# An antibody Fv against ribonuclease VapC

VapC is a bacterial ribonuclease, the toxin of the VapBC toxin–antitoxin system. The site considered here is largely helical, with a patch of leucines bordered by charged side chains and by short stretches of loop and strand.

Target sequence: MILDTNAVSALLAGQNGSLHRILDGADQHHLPLPVIAEYQYGLLRLPRPQRLQSLFRRLEADSIVLLPDRTTADVYATVRQELKTKGQPISENDVWIAALSRQFDLEVVSQDAHFDHVPRIRRISW

Starting Fv: VH: EVKLQQSGAELVKPGASVKLSCTASGFTVAYHQIHWVKQRPGQGLEWIGRIKAHDGDTKYDPKFQGKATITVDMYSNIAYLRLTSLTSEDTAVYYCGRRRLILANYLWGAGTTVTVSS VL: DIELTQSPSSVPVTLGESVSISCRSSTSLDDGDGGDQLYWFLQRPGQSPQLLIYYVSKLASGVSDRFSGSGSGTDFTLRISRVEAGDFGVYYCLQSDLETSTFGSGTKLEIK

Structure prediction before any mutation:
Amino acid sequence: MILDTNAVSALLAGQNGSLHRILDGADQHHLPLPVIAEYQYGLLRLPRPQRLQSLFRRLEADSIVLLPDRTTADVYATVRQELKTKGQPISENDVWIAALSRQFDLEVVSQDAHFDHVPRIRRISW
Amino acid sequence: EVKLQQSGAELVKPGASVKLSCTASGFTVAYHQIHWVKQRPGQGLEWIGRIKAHDGDTKYDPKFQGKATITVDMYSNIAYLRLTSLTSEDTAVYYCGRRRLILANYLWGAGTTVTVSS
Amino acid sequence: DIELTQSPSSVPVTLGESVSISCRSSTSLDDGDGGDQLYWFLQRPGQSPQLLIYYVSKLASGVSDRFSGSGSGTDFTLRISRVEAGDFGVYYCLQSDLETSTFGSGTKLEIK
Repeated sequence: MILDTNAVSALLAGQNGSLHRILDGADQHHLPLPVIAEYQYGLLRLPRPQRLQSLFRRLEADSIVLLPDRTTADVYATVRQELKTKGQPISENDVWIAALSRQFDLEVVSQDAHFDHVPRIRRISW
Repeated sequence: EVKLQQSGAELVKPGASVKLSCTASGFTVAYHQIHWVKQRPGQGLEWIGRIKAHDGDTKYDPKFQGKATITVDMYSNIAYLRLTSLTSEDTAVYYCGRRRLILANYLWGAGTTVTVSS
Repeated sequence: DIELTQSPSSVPVTLGESVSISCRSSTSLDDGDGGDQLYWFLQRPGQSPQLLIYYVSKLASGVSDRFSGSGSGTDFTLRISRVEAGDFGVYYCLQSDLETSTFGSGTKLEIK
């Protein structure tokens, strides 16, 4: 499973039994590089980020970091074109997350319904 | 069922080496932190080290540097603990464990007894 | 280089009594992250250890609420209310960071 930024935020905020059950049932959790970047940026904007920084480092240790590769770039271009054709653009980072989801056949754990516009990926909400 | 199955008891001579196995079922061992813990008879728990093979990340307690080597065979889904230059101080039960930090669980094997006897 | 010293090393207890077990760290575990890297385990005779408490005070899944943890900095406590027969064994605290882990010296809970 891939964790979107809102899933990371909900998990590290300290509750949600439905989210915990979903993640506990998976063999492995994946953190896309764009998700790591978004969460780290959010931490820089907090006045006292130290607790969440520590929790995020632990989540990284429990997870597999997904790095884009050359194939990811081709999938990104295809996903972006599909969304443009449908008139349903999503953010740059979400296109990268969707591309990784399709490339590696991994479900996206997210409360953001705009992932539902992306063909051939699956979203899990809680 | 998610579990760790450890190899059977070992009786070995001083100066020998031994390799203990820890077989994962229901999860991929290379994607998780696998820890090894020593317990001498009638004594407490000692952390030996850990491995997350996918990341190439291995750490040891300084007391076990040069004594212990932790490896993973990704094909067989087995974690190993190799102990070298065995002495009577190495007579102990050795546990393997998978720890998750955020989901806060710790899966333990049943332990493998190593007896070093002349 | 962190050492965890538990006290007492052994405590005899009558069933139904309450007891507290102490764990003291040689260095503060509260470096701005809180003291949330401390765990408690019970090892019953002939068994593998069982996780009781994580992050100082959070109860592990399936563990009775007769167990509670507290503390910060260098001093941590496990409290057991109304001790039952299944509570006898050796209790260990564990400090863990992302690099290494350290077990406490152990506290044996015995029938009085």

The structures, and the effects of all mutations, come from computation and not from experiment. Binder residues are marked HC (heavy chain) or LC (light chain), and unmarked residues belong to the target. Numbering runs sequentially along each chain.

In the starting design, HC I102 of CDR-H3 rests against L11, L12, L55, R58 and L59, while its backbone hydrogen-bonds to D62. HC K52 bonds to the backbone of A61 and S63, and the light chain meets R57 and R58. Each variant is built on the best design so far, called the baseline, and compared with it.

## The charged rim and the strand at I64

The first variant combines HC R100→I, HC L101→V, LC D33→T and LC Y55→P. Its predicted affinity is far lower than the baseline's. No reliable bound structure emerges, so only the old contacts offer clues. HC R100 pairs with D24 and LC D33 with R57, and neutral replacements cannot keep those salt bridges. Proline may also distort CDR-L2.

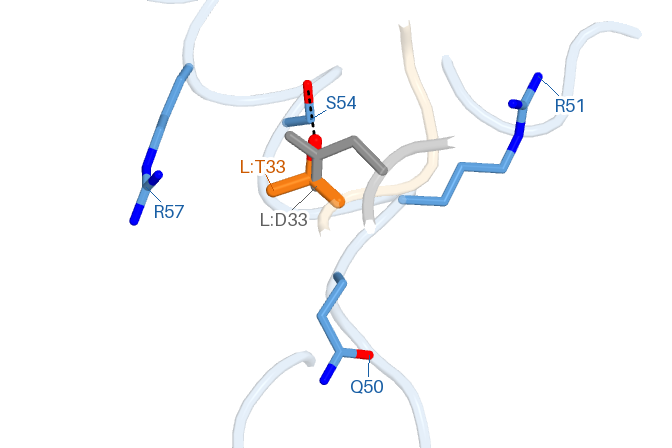
LC D33→T is shown near Q50, R51, S54 and R57, with the old side chain gray, the new one orange and target residues blue. Throughout, dashed lines are the polar contacts of just the one model drawn; the discussion ignores those that don't recur across predictions.

In the variant with HC Y31→F, HC H32→E and LC G32→R, predicted recognition of VapC is far poorer than in the baseline. HC F31 still lies against Q28 and I64, but HC E32 loses the histidine's hydrogen bond to the D27 backbone, and HC K52 releases A61 and S63. LC R32 finds no lasting partner. Placing a carboxylate beside acidic D27 plausibly contributes to the loss.

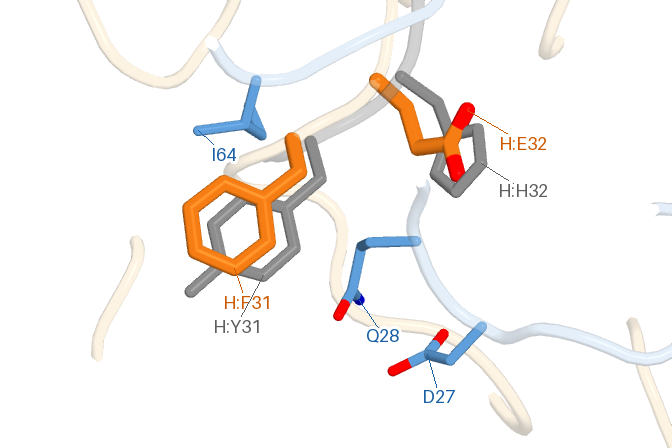
HC Y31→F and HC H32→E are shown with D27, Q28 and I64.

Against the baseline, the combination of HC H54→Y, LC G32→T and LC Q37→D is predicted to win on binding. HC Y54 settles onto I64, which histidine only grazes. LC D37 turns a neutral contact with R58 into a salt bridge, while LC T32 makes no stable contact. Better packing and charge pairing may both help, and all three mutations are carried forward.

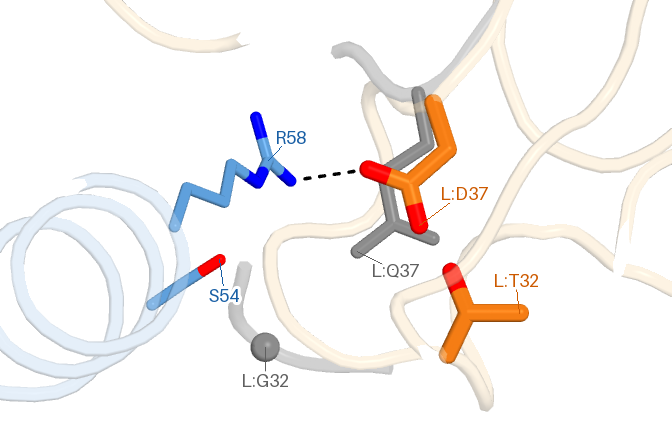
LC Q37→D and LC G32→T are shown with S54 and R58.

## The helix bearing R58

With HC F27→G, LC D36→P and LC L98→I, computed affinity is far lower than the baseline's. The variant cannot be placed on the target with confidence. Proline removes the salt bridge from LC D36 to R58, and isoleucine reshapes a side chain that lies against R57 and R58. HC F27 hardly reaches D27, but it may support its own loop.

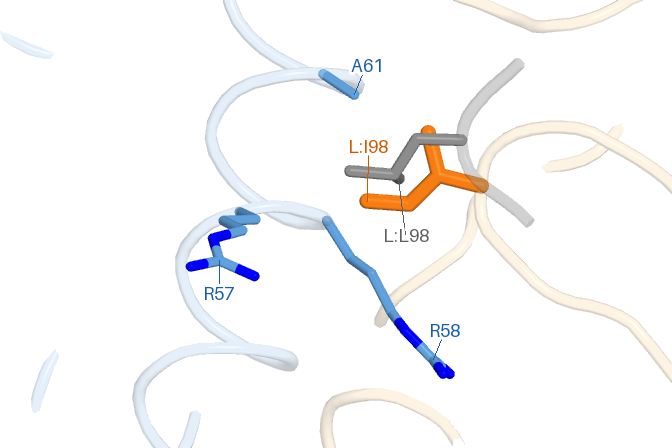
LC L98→I is shown with R57, R58 and A61.

In the variant with HC Q33→F, HC L101→Y and LC G35→V, modelled recognition improves over the baseline. HC F33 covers A61, which glutamine only brushes, and LC V35 reaches R51 and L55 where glycine makes no lasting contact. HC Y101 preserves the leucine's contacts with R58 and D62. The added nonpolar packing appears to outweigh the loss of salt bridges from HC R100 to D24 and from LC D33 to R57. All three mutations join the baseline.

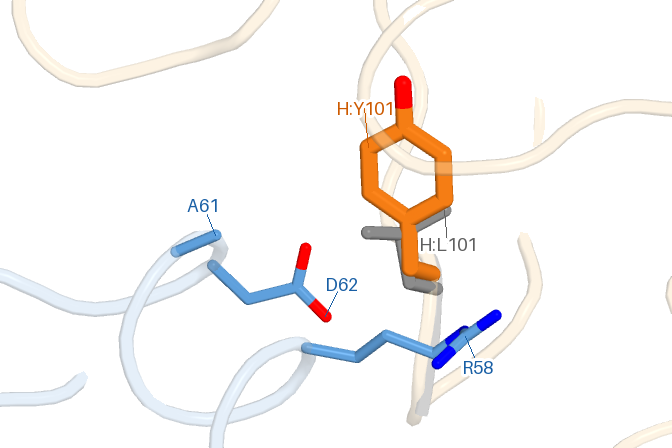
HC L101→Y is shown with R58, A61 and D62.

Against this baseline, a variant carrying HC T58→I, HC N105→D and LC D33→S is expected to tie on binding. LC D33, which now engages S54 and forms a salt bridge with R58, gives way to a serine whose backbone bonds to that of R51. HC D105 puts negative charge near D24, but HC R100 regains its salt bridge there, and HC I58 stays out of the interface. Gains and losses may cancel, and the baseline stands.

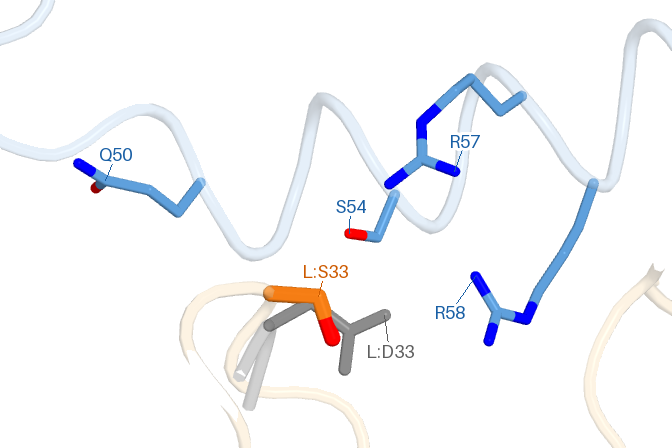
LC D33→S is shown with Q50, S54, R57 and R58.

With HC G26→H, LC D33→L and LC E99→D, predicted affinity is similar to the baseline's, and none is kept. Neither HC H26 nor LC D99 holds onto the target. LC L33 gives up the R58 salt bridge and only skims S54, which suggests that the aspartate is dispensable here.

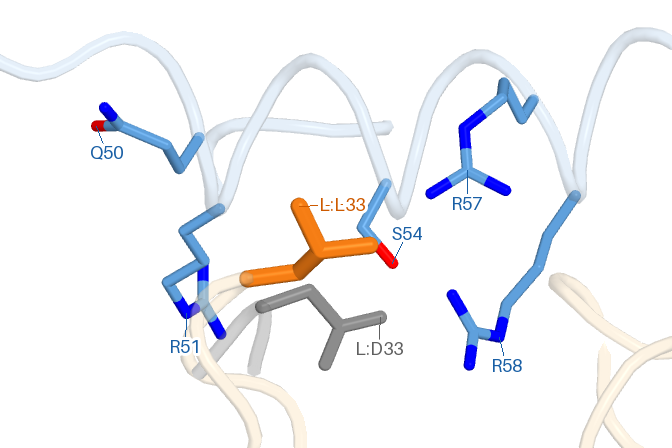
LC D33→L is shown with Q50, R51, S54, R57 and R58.

## Around D24 and A61

In the variant with HC F27→R, HC R100→E and LC D33→Y, computed recognition is far poorer than in the baseline. New contacts do form: HC R27 bonds to the backbone of D24 and A26, and LC Y33 leans on S54 and R57. However, HC E100 loses the arginine's hydrogen bonds to the backbone of A26 and D27 and brings a like charge close to D24. Charge reversal beside this acidic stretch is a likely cause.

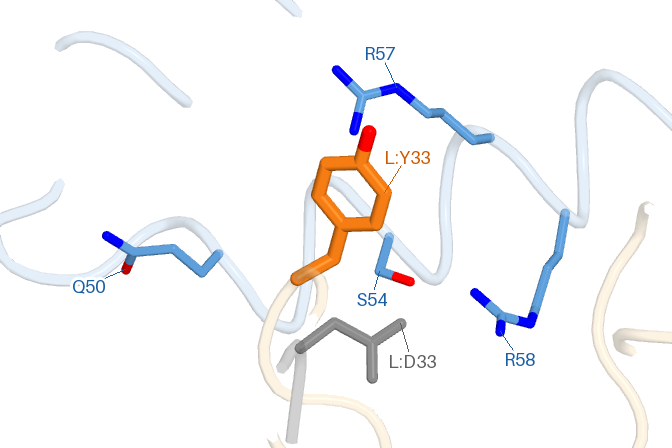
LC D33→Y is shown with Q50, S54, R57 and R58.

Against the baseline, the set HC F27→L, HC L103→G and LC S61→T is predicted to tie, and it is not adopted. Glycine gives up the leucine's packing against H20, L23 and H29, while the other two positions are peripheral before and after. HC R100 picks up contacts with L23 and H29, which may compensate.

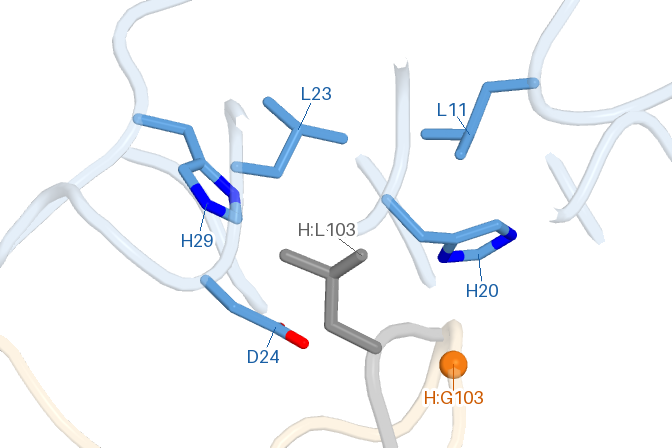
HC L103→G is shown with L11, H20, L23, D24 and H29.

With HC F33→L, HC Y101→L and LC D37→T, expected affinity is far lower than the baseline's. HC L101 retains the tyrosine's contacts, but HC L33 scarcely reaches A61, and LC T37 cannot form the salt bridge with R58. These last two changes are the likelier causes, although their shares cannot be separated.

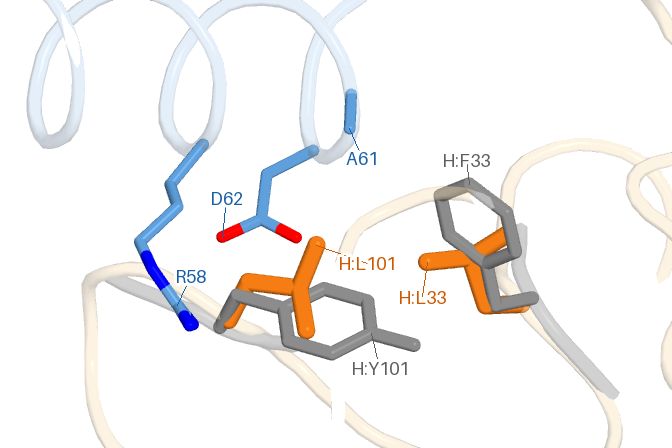
HC Y101→L and HC F33→L are shown with R58, A61 and D62.

## The leucine patch and the neighbouring strand

In the variant with HC Y31→D, HC D55→Y, HC I102→F and LC D33→S, predicted recognition improves over the baseline. HC F102 keeps the contacts with L11, L12, R58, L59 and D62 and exchanges L55 for H20. Its broad ring plausibly suits this nonpolar surface. HC Y55 bonds to the V65 backbone, whereas the aspartate has no steady partner. HC D31 stays against I64 and bonds through its backbone to Q28, while LC S33 shifts toward Q50 and R51. HC R100 also pairs with D24 again. All four mutations are carried forward and share the credit.

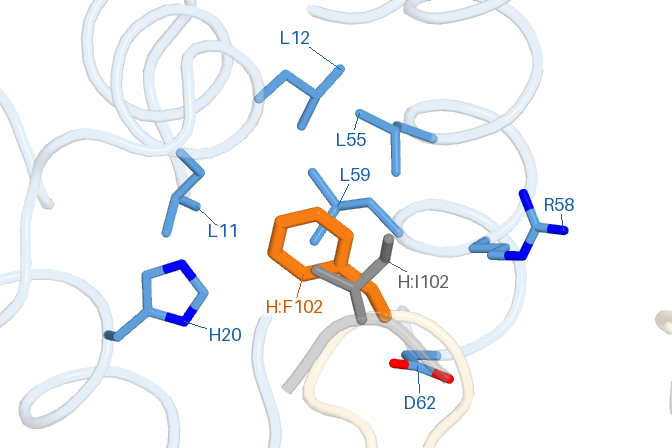
HC I102→F is shown with L11, L12, H20, L55, R58, L59 and D62.

Against the new baseline, the combination of HC D31→Y, HC Y55→Q and HC F102→V is predicted to lose heavily on binding. The complex is too uncertain for its contacts to be read. Valine may be too small for the leucine patch, and glutamine may not keep the bond to V65. HC Y31 is a less obvious suspect, since earlier baselines accommodate it.

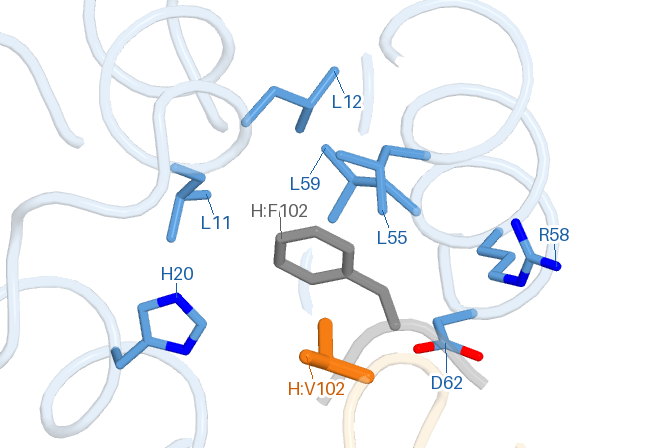
HC F102→V, laid onto the earlier design's pose, is shown with L11, L12, H20, L55, R58, L59 and D62.

With HC Y54→H, HC Y55→E, HC F102→I and LC S33→D, modelled affinity is lower than the baseline's. HC H54 and HC E55 let go of I64 and V65, HC I102 touches L55 in place of H20, and HC R100 loses its salt bridge. LC D33 recovers its pairing with R58, apparently without making up the difference.

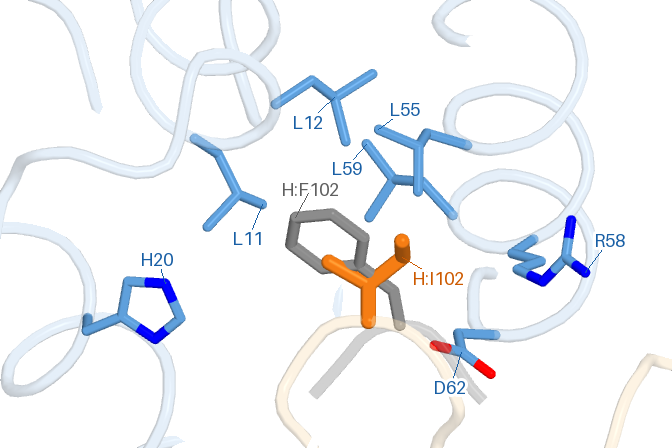
HC F102→I is shown with L11, L12, H20, L55, R58, L59 and D62.

In the variant with HC F27→M, HC Y54→G, HC F102→L and LC L98→Y, predicted recognition is far poorer than in the baseline. HC G54 has no side chain to lay on I64, and HC Y55 loses its bond to V65. HC L102 still covers the leucines but misses H20, LC Y98 moves from R57 to R58, and HC M27 remains peripheral. A loosened hold on the strand may explain part of the drop.

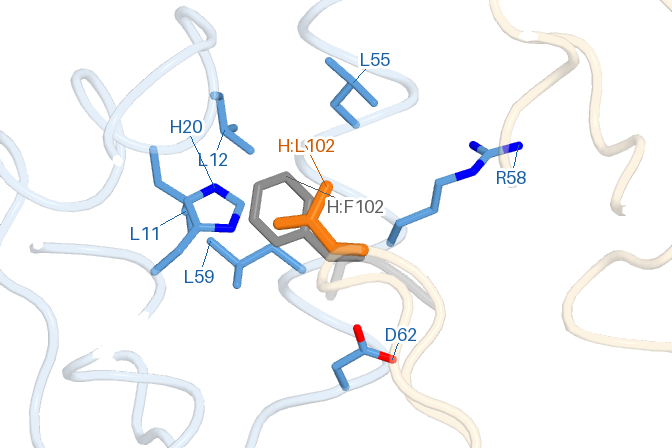
HC F102→L is shown with L11, L12, H20, L55, R58, L59 and D62.

## The interface as a whole

The best design is the baseline established by the eleventh variant. It carries HC Y31→D, Q33→F, H54→Y, D55→Y, L101→Y and I102→F, together with LC G32→T, D33→S, G35→V and Q37→D. Its interface is modelled with confidence, and its predicted binding is far better than that of the starting design.

Final Fv: VH: EVKLQQSGAELVKPGASVKLSCTASGFTVADHFIHWVKQRPGQGLEWIGRIKAYYGDTKYDPKFQGKATITVDMYSNIAYLRLTSLTSEDTAVYYCGRRRYFLANYLWGAGTTVTVSS VL: DIELTQSPSSVPVTLGESVSISCRSSTSLDDTSGVDDLYWFLQRPGQSPQLLIYYVSKLASGVSDRFSGSGSGTDFTLRISRVEAGDFGVYYCLQSDLETSTFGSGTKLEIK

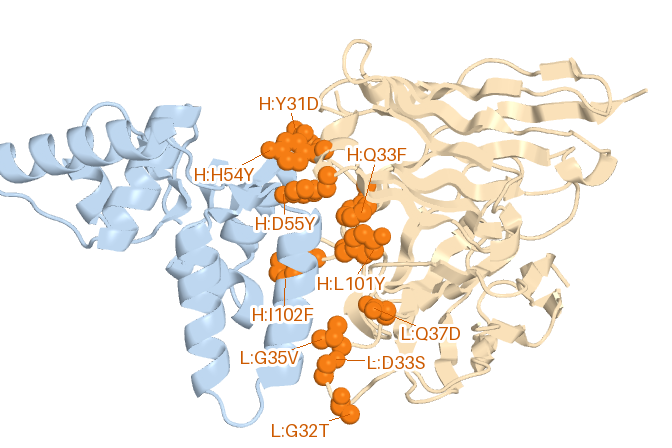
The final complex is shown with VapC pale blue, the binder pale orange and the side chains that differ from the start as orange spheres.

Because every variant changes several residues, preferences at single positions remain inferences. The predictions favor a large hydrophobic side chain at HC 102, with phenylalanine in the best design, set on the leucine patch while the CDR-H3 backbone bonds to D62. Around this core they favor aromatic residues at HC 33 over A61 and at HC 54 over I64, a tyrosine at HC 55 to reach the V65 backbone, and a small nonpolar residue at LC 35 beside L55. At the rim they favor complementary charges, with aspartate at LC 37 facing R58 and arginine at HC 100 near D24.

LC 33 and HC 103 appear more forgiving. The predictions argue against acidic residues at HC 32 and HC 100, against shrinking the aromatics at HC 33, 54 and 102, and, less certainly, against proline at LC 36 or LC 55.